Side-chain replacements in a nanobody against a GNAT family acetyltransferase

The target is a GNAT family acetyltransferase from Gammaproteobacteria.

Target sequence: MNISITSATLNDVIAITALTHELGYAANETKTQEWLTYILNSATHAVLIAVSGEALCGWIVVEKRISLEAGFKAEITGLVVSTQHRRAGVGNKLVQAAQVWATDLGLTRLAVHSNTTRDASHSFYQSLGFALKKTSHNYEKTI

Starting nanobody, numbered sequentially along its chain: EVQLVESGGGVVQPGGSLRLSCVASRITVSTAAMAWYRQTPGNQRDWLATIYTKGDTGYADSVKGRFTVSRDNAKNTVYLQMNSLRPEDTALYYCRDVIRRYWGQGTLVTVSS

Backbone model:
Amino acid sequence: MNISITSATLNDVIAITALTHELGYAANETKTQEWLTYILNSATHAVLIAVSGEALCGWIVVEKRISLEAGFKAEITGLVVSTQHRRAGVGNKLVQAAQVWATDLGLTRLAVHSNTTRDASHSFYQSLGFALKKTSHNYEKTI
Amino acid sequence: EVQLVESGGGVVQPGGSLRLSCVASRITVSTAAMAWYRQTPGNQRDWLATIYTKGDTGYADSVKGRFTVSRDNAKNTVYLQMNSLRPEDTALYYCRDVIRRYWGQGTLVTVSS
């Protein structure tokens, strides 16, 4: 199975929405278009898609981040792989492409937050050379 | 190779109704995200409606309330019910498997008095 990785375009909105629905998220075509438009116009973000033949198999979003205490890093903020392509090859290729994007920006760290209840995600990232650094709480307040 | 065959187009008066069908082969519509698009000459194809694998649907504002997408898994077929048709709905209508990026051949709908 040949997997190619390319940048998403606005022609991918409906397919991206469909994959996000497949994972159980409440995806919306209008919101997906709005958010994709923002990301595509950002110099600090990339959204990459995985394609097998003509079929869209997954997407990844990666962002350049800065913190005052730790400096620059790349962070994966979303990774979706089609249920029909759950073999490790698609996710691996997407993460590798995000890593290439990050190194082209001169970044030396690639981070991801994984839900502590998703054991398969822990194994996946560890197999790609990620080391567990910390566990933390995520707090949110509506304003 | 995936094939999508649309049918049900034709000529109808304003205010009328049509039901389009899209018969799929080599994919199973119940496990695909299937969409309808339309195209007028000189323009890009416009998205109209999607039915997702779990059965939920989404609609473009221009057709919401007038068009309904549905499927019959036993017949491997997707439908577009079009009500309250207007002359501006005149177009070539396409079915698509949005993830696999396959298009059908299209079926022509003409709304005129």
């Amino acid at each position: 199975m040949n997997i190619s990785i390319t940048s998403a375009t606005l022609n991918d909105v409906i397919a991206i929405t469909a994959l996000t629905h497949e994972l159980g998220y409440a995806a919306n075509e209008t919101k997906t278009q709005e958010w994709l438009t923002y990301i595509l116009n950002s110099a600090t973000h990339a959204v990459l898609i995985a394609v097998s033949g003509e079929a869209l198999c997954g997407w990844i979003v990666v962002e350049k981040r800065i913190s005052l205490e730790a400096g620059f890093k790349a962070e994966i903020t979303g990774l979706v792989v089609s249920t029909q392509h759950r073999r490790a090859g698609v996710g691996n290729k997407l993460v590798q492409a995000a890593q290439v994007w990050a190194t082209d920006l001169g970044l030396t760290r690639l981070a991801v937050h994984s839900n502590t209840t998703r054991d398969a995600s822990h194994s996946f990232y560890q197999s790609l050379g990620f080391a567990l650094k910390k566990t933390s709480h995520n707090y949110e307040k509506t304003i | 190779e995936v094939q999508l065959v649309e049918s049900g187009g034709g000529v109808v008066q304003p205010g009328g109704s049509l039901r389009l069908s899209c018969v799929a082969s080599r994919i199973t519509v119940s496990t695909a995200a299937m969409a309808w698009y339309r195209q007028t000459p000189g323009n890009q194809r416009d998205w109209l409606a999607t039915i997702y694998t779990k059965g939920d649907t989404g609609y473009a504002d221009s057709v919401k309330g007038r068009f309904t997408v549905s499927r019959d898994n036993a017949k491997n077929t997707v439908y577009l019910q079009m009500n309250s048709l207007r002359p501006e709905d005149t177009a070539l209508y396409y079915c698509r498997d949005v993830i696999r990026r396959y298009w059908g051949q299209g079926t022509l709908v003409t709304v005129s008095s």

Every structure and outcome described here is a computed prediction, and none rests on a binding measurement.

The first mutant is Y52I, in the nanobody's CDR2. The tyrosine lies against the target's helical residues T17, A18 and H21 and forms a hydrogen bond with target E29. With isoleucine, predicted binding is reduced. The mutant has no reliably modelled placement on the target, so its contacts cannot be read. A short, branched side chain probably cannot cover the helix surface as a flat ring does, and the starting design is kept.

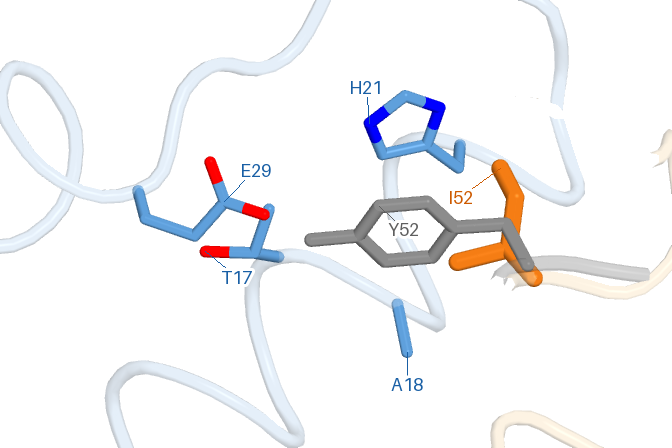
Y52I overlaid on the starting pose near target T17, A18, H21 and E29, with the old side chain gray, the new one orange and target residues blue. The close-ups each come from a single predicted structure, whose polar contacts are dashed; the text counts only contacts that most of the models share.

G58A adds a methyl group to a CDR2 glycine that only grazes target E29. Predicted binding is essentially unchanged. Alanine makes the same marginal contact, which suggests that there is room for the methyl but little for it to do. The glycine stays.

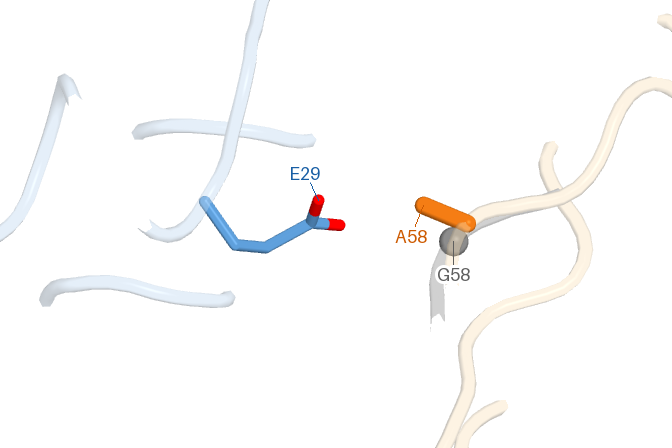
G58A beside target E29.

In CDR3, R101Y replaces an arginine that forms a salt bridge with target D12 and rests against target E54. This mutant is expected to bind about as well as the starting design. The tyrosine hydrogen-bonds to D12, lies against target V51, E54 and L56, and makes a backbone-to-backbone hydrogen bond with E54. Nearby, nanobody I99 loses its contact with target A18. The gains seem to offset the losses, so a longer list of contacts need not mean a better design. R101 is retained.

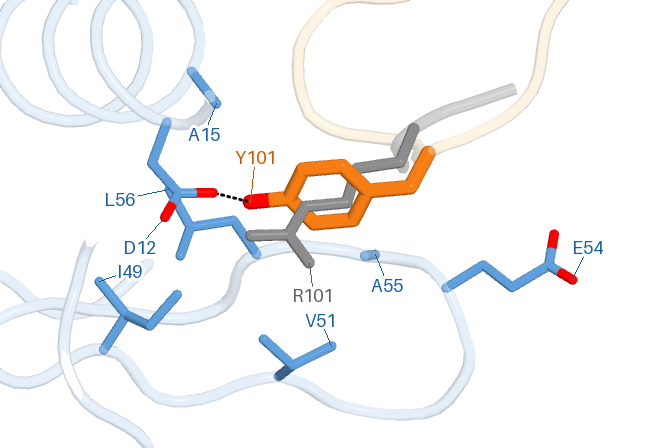
R101Y among target D12, A15, I49, V51, E54, A55 and L56.

T50H puts an imidazole ring in place of a CDR2 threonine that sits just within reach of target I14 and E29. The replacement is computed to be strongly unfavorable, and no dependable bound arrangement emerges. The likely problem is space: a residue that makes little contact can still occupy a gap too narrow for anything much larger. The threonine remains.

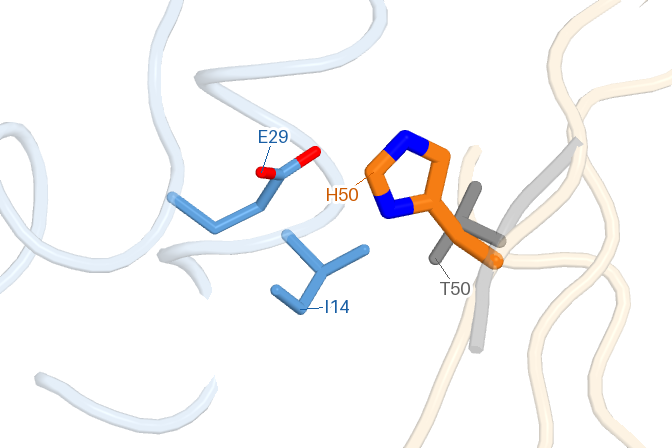
T50H with target I14 and E29.

Y52F removes only the hydroxyl from the nanobody tyrosine that covers target T17, A18 and H21 and hydrogen-bonds to E29. Predicted binding stays about the same. Phenylalanine keeps the contacts with the helix, and although it cannot hydrogen-bond to E29, nanobody T50 now does. Set beside the isoleucine mutant, this suggests that the ring matters more than the hydroxyl, perhaps partly because a neighbor can take over the polar role. With nothing gained, Y52 stays.

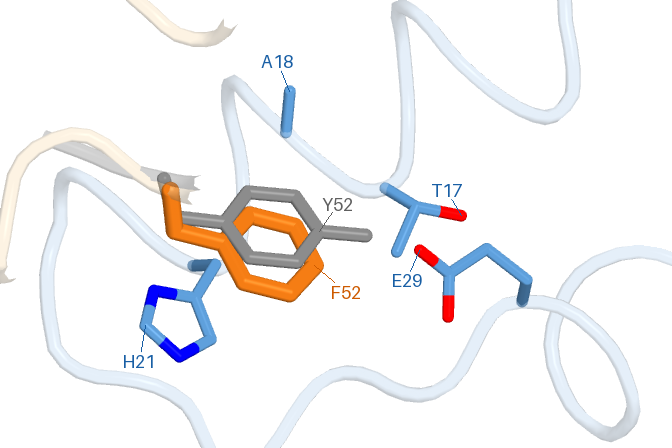
Y52F against target T17, A18, H21 and E29.

T50R gives a long, positively charged side chain to the CDR2 position where threonine lightly brushes target I14 and E29. The mutant is expected to be a much weaker binder, and it cannot be placed on the target with confidence. Arginine could in principle pair with E29, but an opposite charge helps only if the side chain fits. As with histidine, crowding is the likely cause, and T50 is kept.

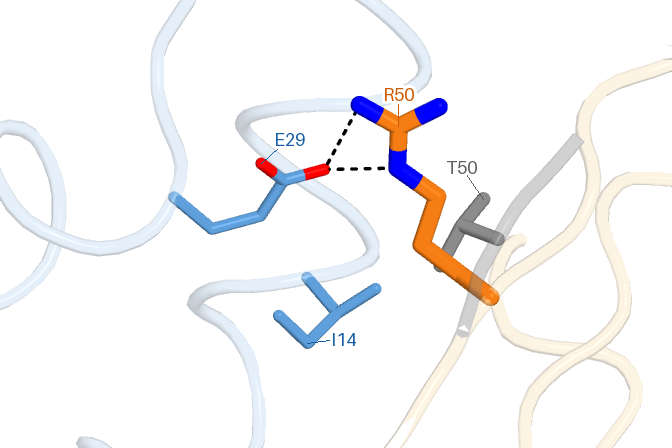
T50R near target I14 and E29.

R100S shortens a CDR3 arginine that hydrogen-bonds to Q84, in a loop of the target. The replacement is computed to be roughly neutral. Serine gives up that bond and only skims target E54 and A55, while nanobody R101 gains a hydrogen bond to the backbone of E54. The bond to Q84 appears either to be worth little or to be easily compensated. The starting design is still the best design so far.

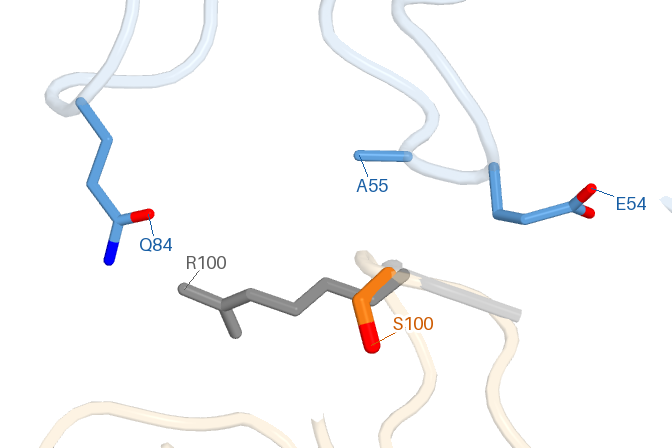
R100S with target E54, A55 and Q84.

Y52L places leucine at the CDR2 site where tyrosine meets target T17, A18, H21 and E29. Predicted binding is greatly reduced, and the modelled complex is too uncertain to interpret. Leucine is hydrophobic, like the tolerated phenylalanine, so hydrophobicity alone seems insufficient. The broad face of an aromatic ring probably suits the surface around A18 and H21 better. The replacement is discarded.

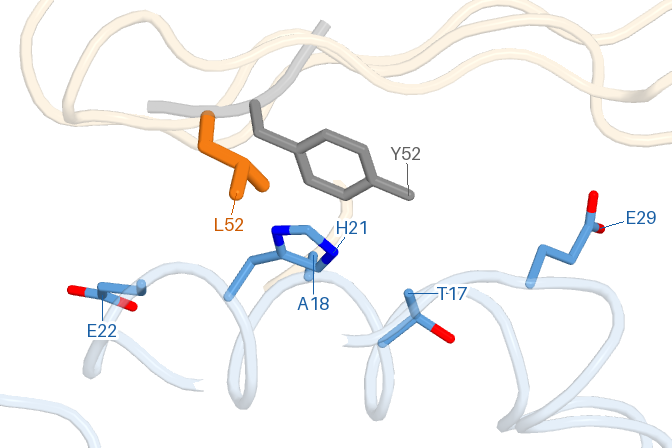
Y52L alongside target T17, A18, H21, E22 and E29.

R100I exchanges the CDR3 arginine, and its hydrogen bond to target Q84, for a branched hydrocarbon. No real change in binding is predicted. Like serine, isoleucine makes only glancing contact with target E54 and A55, and nanobody R101 again bonds to the E54 backbone. When a small polar residue and a hydrophobic one behave alike, the side chain is probably peripheral to the interface. R100 stays in place.

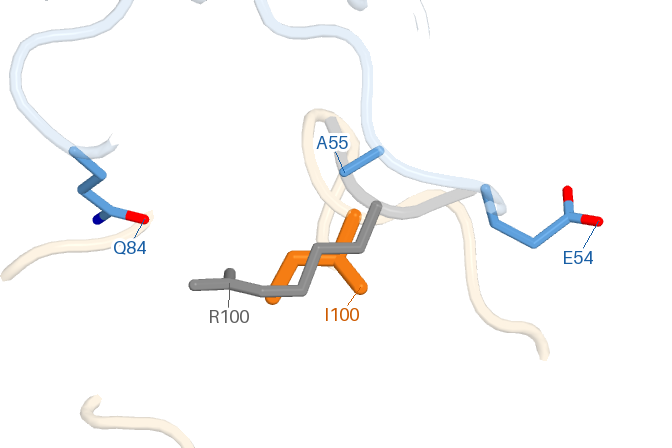
R100I near target E54, A55 and Q84.

I99L moves the branch point of a CDR3 side chain without changing its size. The isoleucine sits against target A18 and L19, and its backbone hydrogen-bonds to the backbone of L56, in a target strand. Predicted binding is improved. Leucine preserves these interactions and also reaches target A15, while nanobody R101 gains contact with L56. Branching one carbon farther from the backbone seems to fit this hydrophobic patch between helix and strand more closely. The I99L mutant becomes the best design so far.

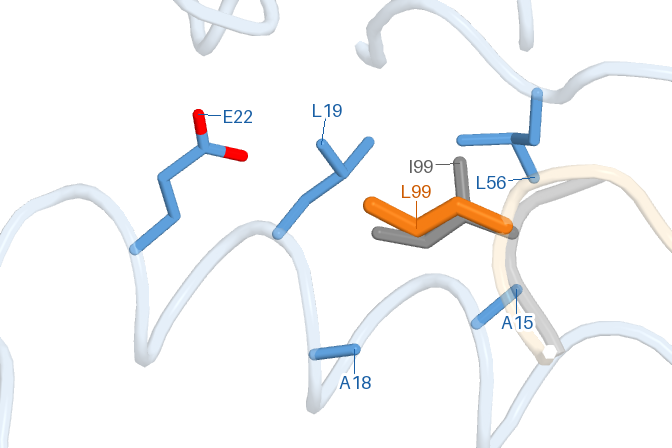
I99L among target A15, A18, L19, E22 and L56.

On that background, A33V enlarges a CDR1 alanine that only just reaches target A18. The result is expected to be a stronger binder. Valine settles against target A18 and E22, and nanobody T53 now contacts E22 as well, hydrogen-bonding to it through both backbone and side chain. Some nanobody contacts disappear: Y52 with target T17, R100 with Q84, and R101 with L56. The extra methyl groups probably fill a gap and shift the nanobody slightly, so part of the benefit may arise at T53. A33V is carried forward with I99L.

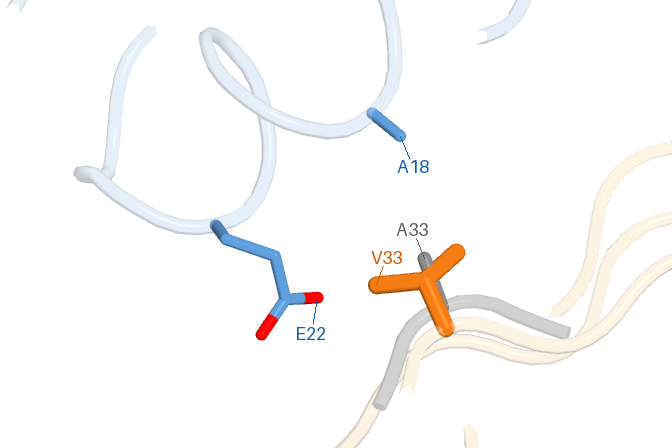
A33V facing target A18 and E22.

L99F introduces an aromatic ring where the CDR3 leucine nestles against target A15, A18 and L19 and shares a backbone hydrogen bond with L56. Compared with the best design so far, it is computed to be unfavorable. Phenylalanine touches the same residues and keeps the backbone bond, so the contacts do not explain the result. The ring may be too bulky or rigid for a site that suits leucine, which is retained.

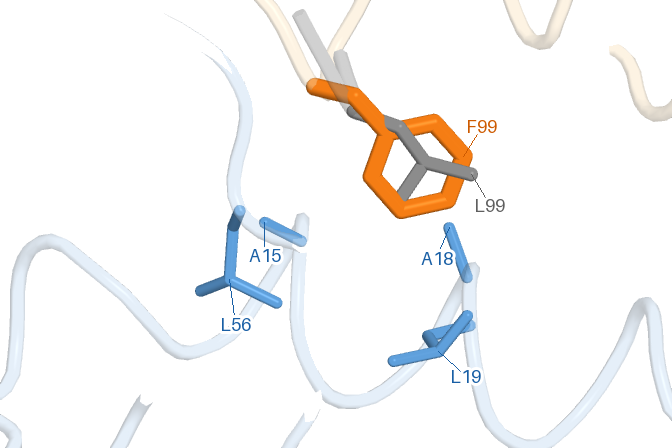
L99F with target A15, A18, L19 and L56.

R96Q removes a positive charge at the base of CDR3, where the arginine has no persistent contact with the target. Predicted binding is improved. Glutamine has no lasting contact either, so the interface offers no direct explanation. An effect on the shape of CDR3, which presents V98 and L99 to the target, is possible but speculative. R96Q joins A33V and I99L in the best design so far.

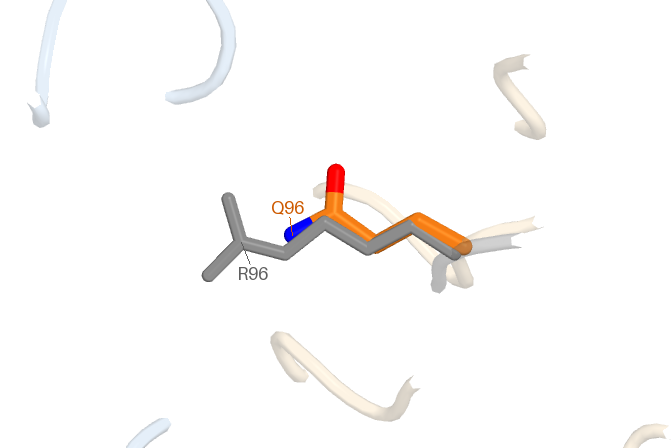
R96Q, with no target residue close enough to be drawn.

R100K keeps the positive charge of a CDR3 arginine that, in the current design, only grazes target E54, A55 and Q84. Predicted binding is effectively unchanged. Lysine makes the same faint contacts. Together with the serine and isoleucine mutants, this points to a position that is largely indifferent to side-chain chemistry. The replacement is not adopted.

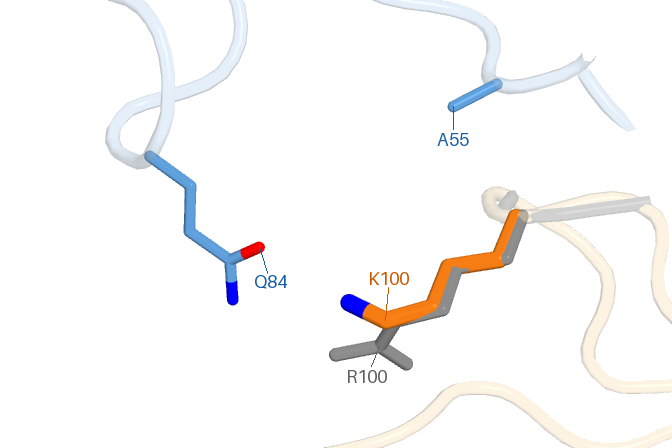
R100K beside target A55 and Q84.

V98W substitutes the largest side chain for a CDR3 valine that now lies against target I14, A15 and A18. This mutant is expected to be a far weaker binder, and no trustworthy pose is found for it. Valine already sits close to the helix, where the small alanines allow a near approach. An indole ring probably has nowhere to go without pushing the proteins apart. V98 is kept.

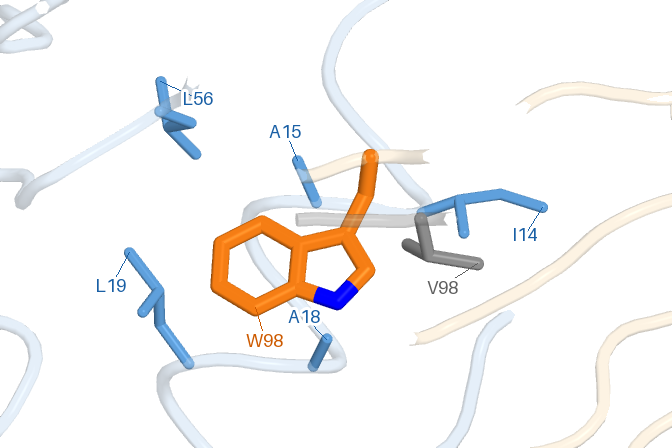
V98W near target I14, A15, A18, L19 and L56.

Y52K puts a flexible, positively charged chain in place of the CDR2 tyrosine, which now contacts target A18, H21 and E22 and hydrogen-bonds to E29. The replacement is computed to be highly unfavorable, leaving the nanobody without a well-defined position on the target. The nearby glutamates apparently cannot make up for the missing ring. This agrees with the other replacements here, of which only phenylalanine preserves predicted binding. Y52 remains.

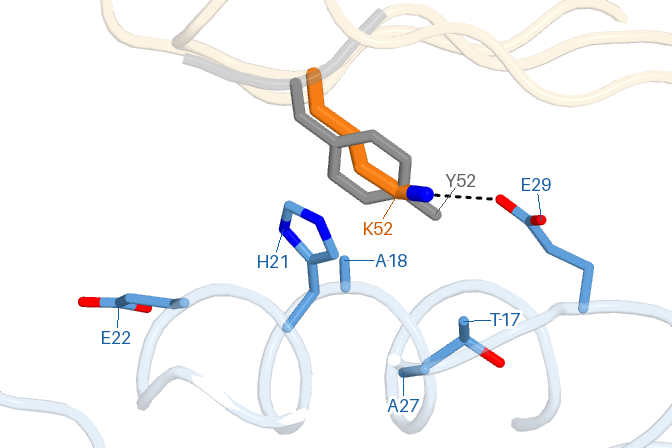
Y52K among target T17, A18, H21, E22, A27 and E29.

The best design overall is A33V+R96Q+I99L. It is expected to be a much stronger binder than the starting nanobody, and its interface is modelled with confidence.

Final sequence: EVQLVESGGGVVQPGGSLRLSCVASRITVSTAVMAWYRQTPGNQRDWLATIYTKGDTGYADSVKGRFTVSRDNAKNTVYLQMNSLRPEDTALYYCQDVLRRYWGQGTLVTVSS

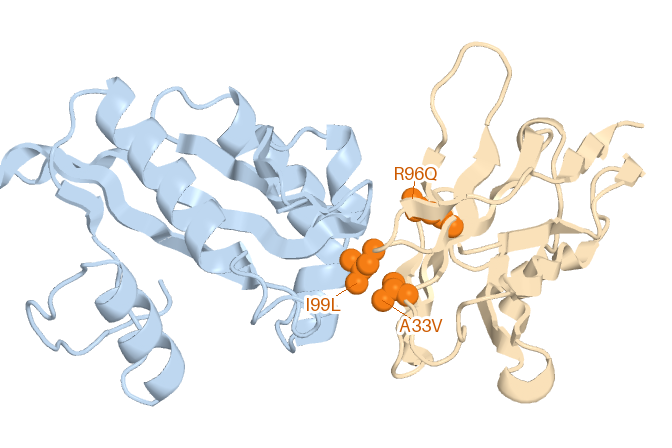
The whole final complex, with the target pale blue, the nanobody pale orange and the side chains that differ from the start as orange spheres.

Against this target, the predictions favor a close fit along the helical surface formed by I14, A15, A18, L19, H21 and E22. Nanobody V33, Y52, V98 and L99 all converge on target A18. Position 52 calls for an aromatic ring, either tyrosine or phenylalanine. Position 33 does better with valine than alanine, and position 98 suits the compact valine. At position 99, leucine is favored over both isoleucine and phenylalanine, with its backbone bonded to target L56.

Around this core, nanobody T53 hydrogen-bonds to target E22, D56 hydrogen-bonds to target H21, and the framework residue W47 lies against target I14 and E29, although none of these is tested by replacement. Position 101 engages target D12 about equally well with arginine or tyrosine. Position 100 accepts varied side chains, position 58 tolerates alanine, and glutamine is preferred to arginine at position 96 for reasons the contacts do not reveal.

The predictions argue against bulky side chains at nanobody positions 50 and 98, phenylalanine at 99, and loss of the ring at 52. They also give no support to adding a positive charge at 50 or 52 simply because target glutamates are near. On this surface, modest hydrophobic adjustments that improve the fit are favored over large additions of bulk or charge.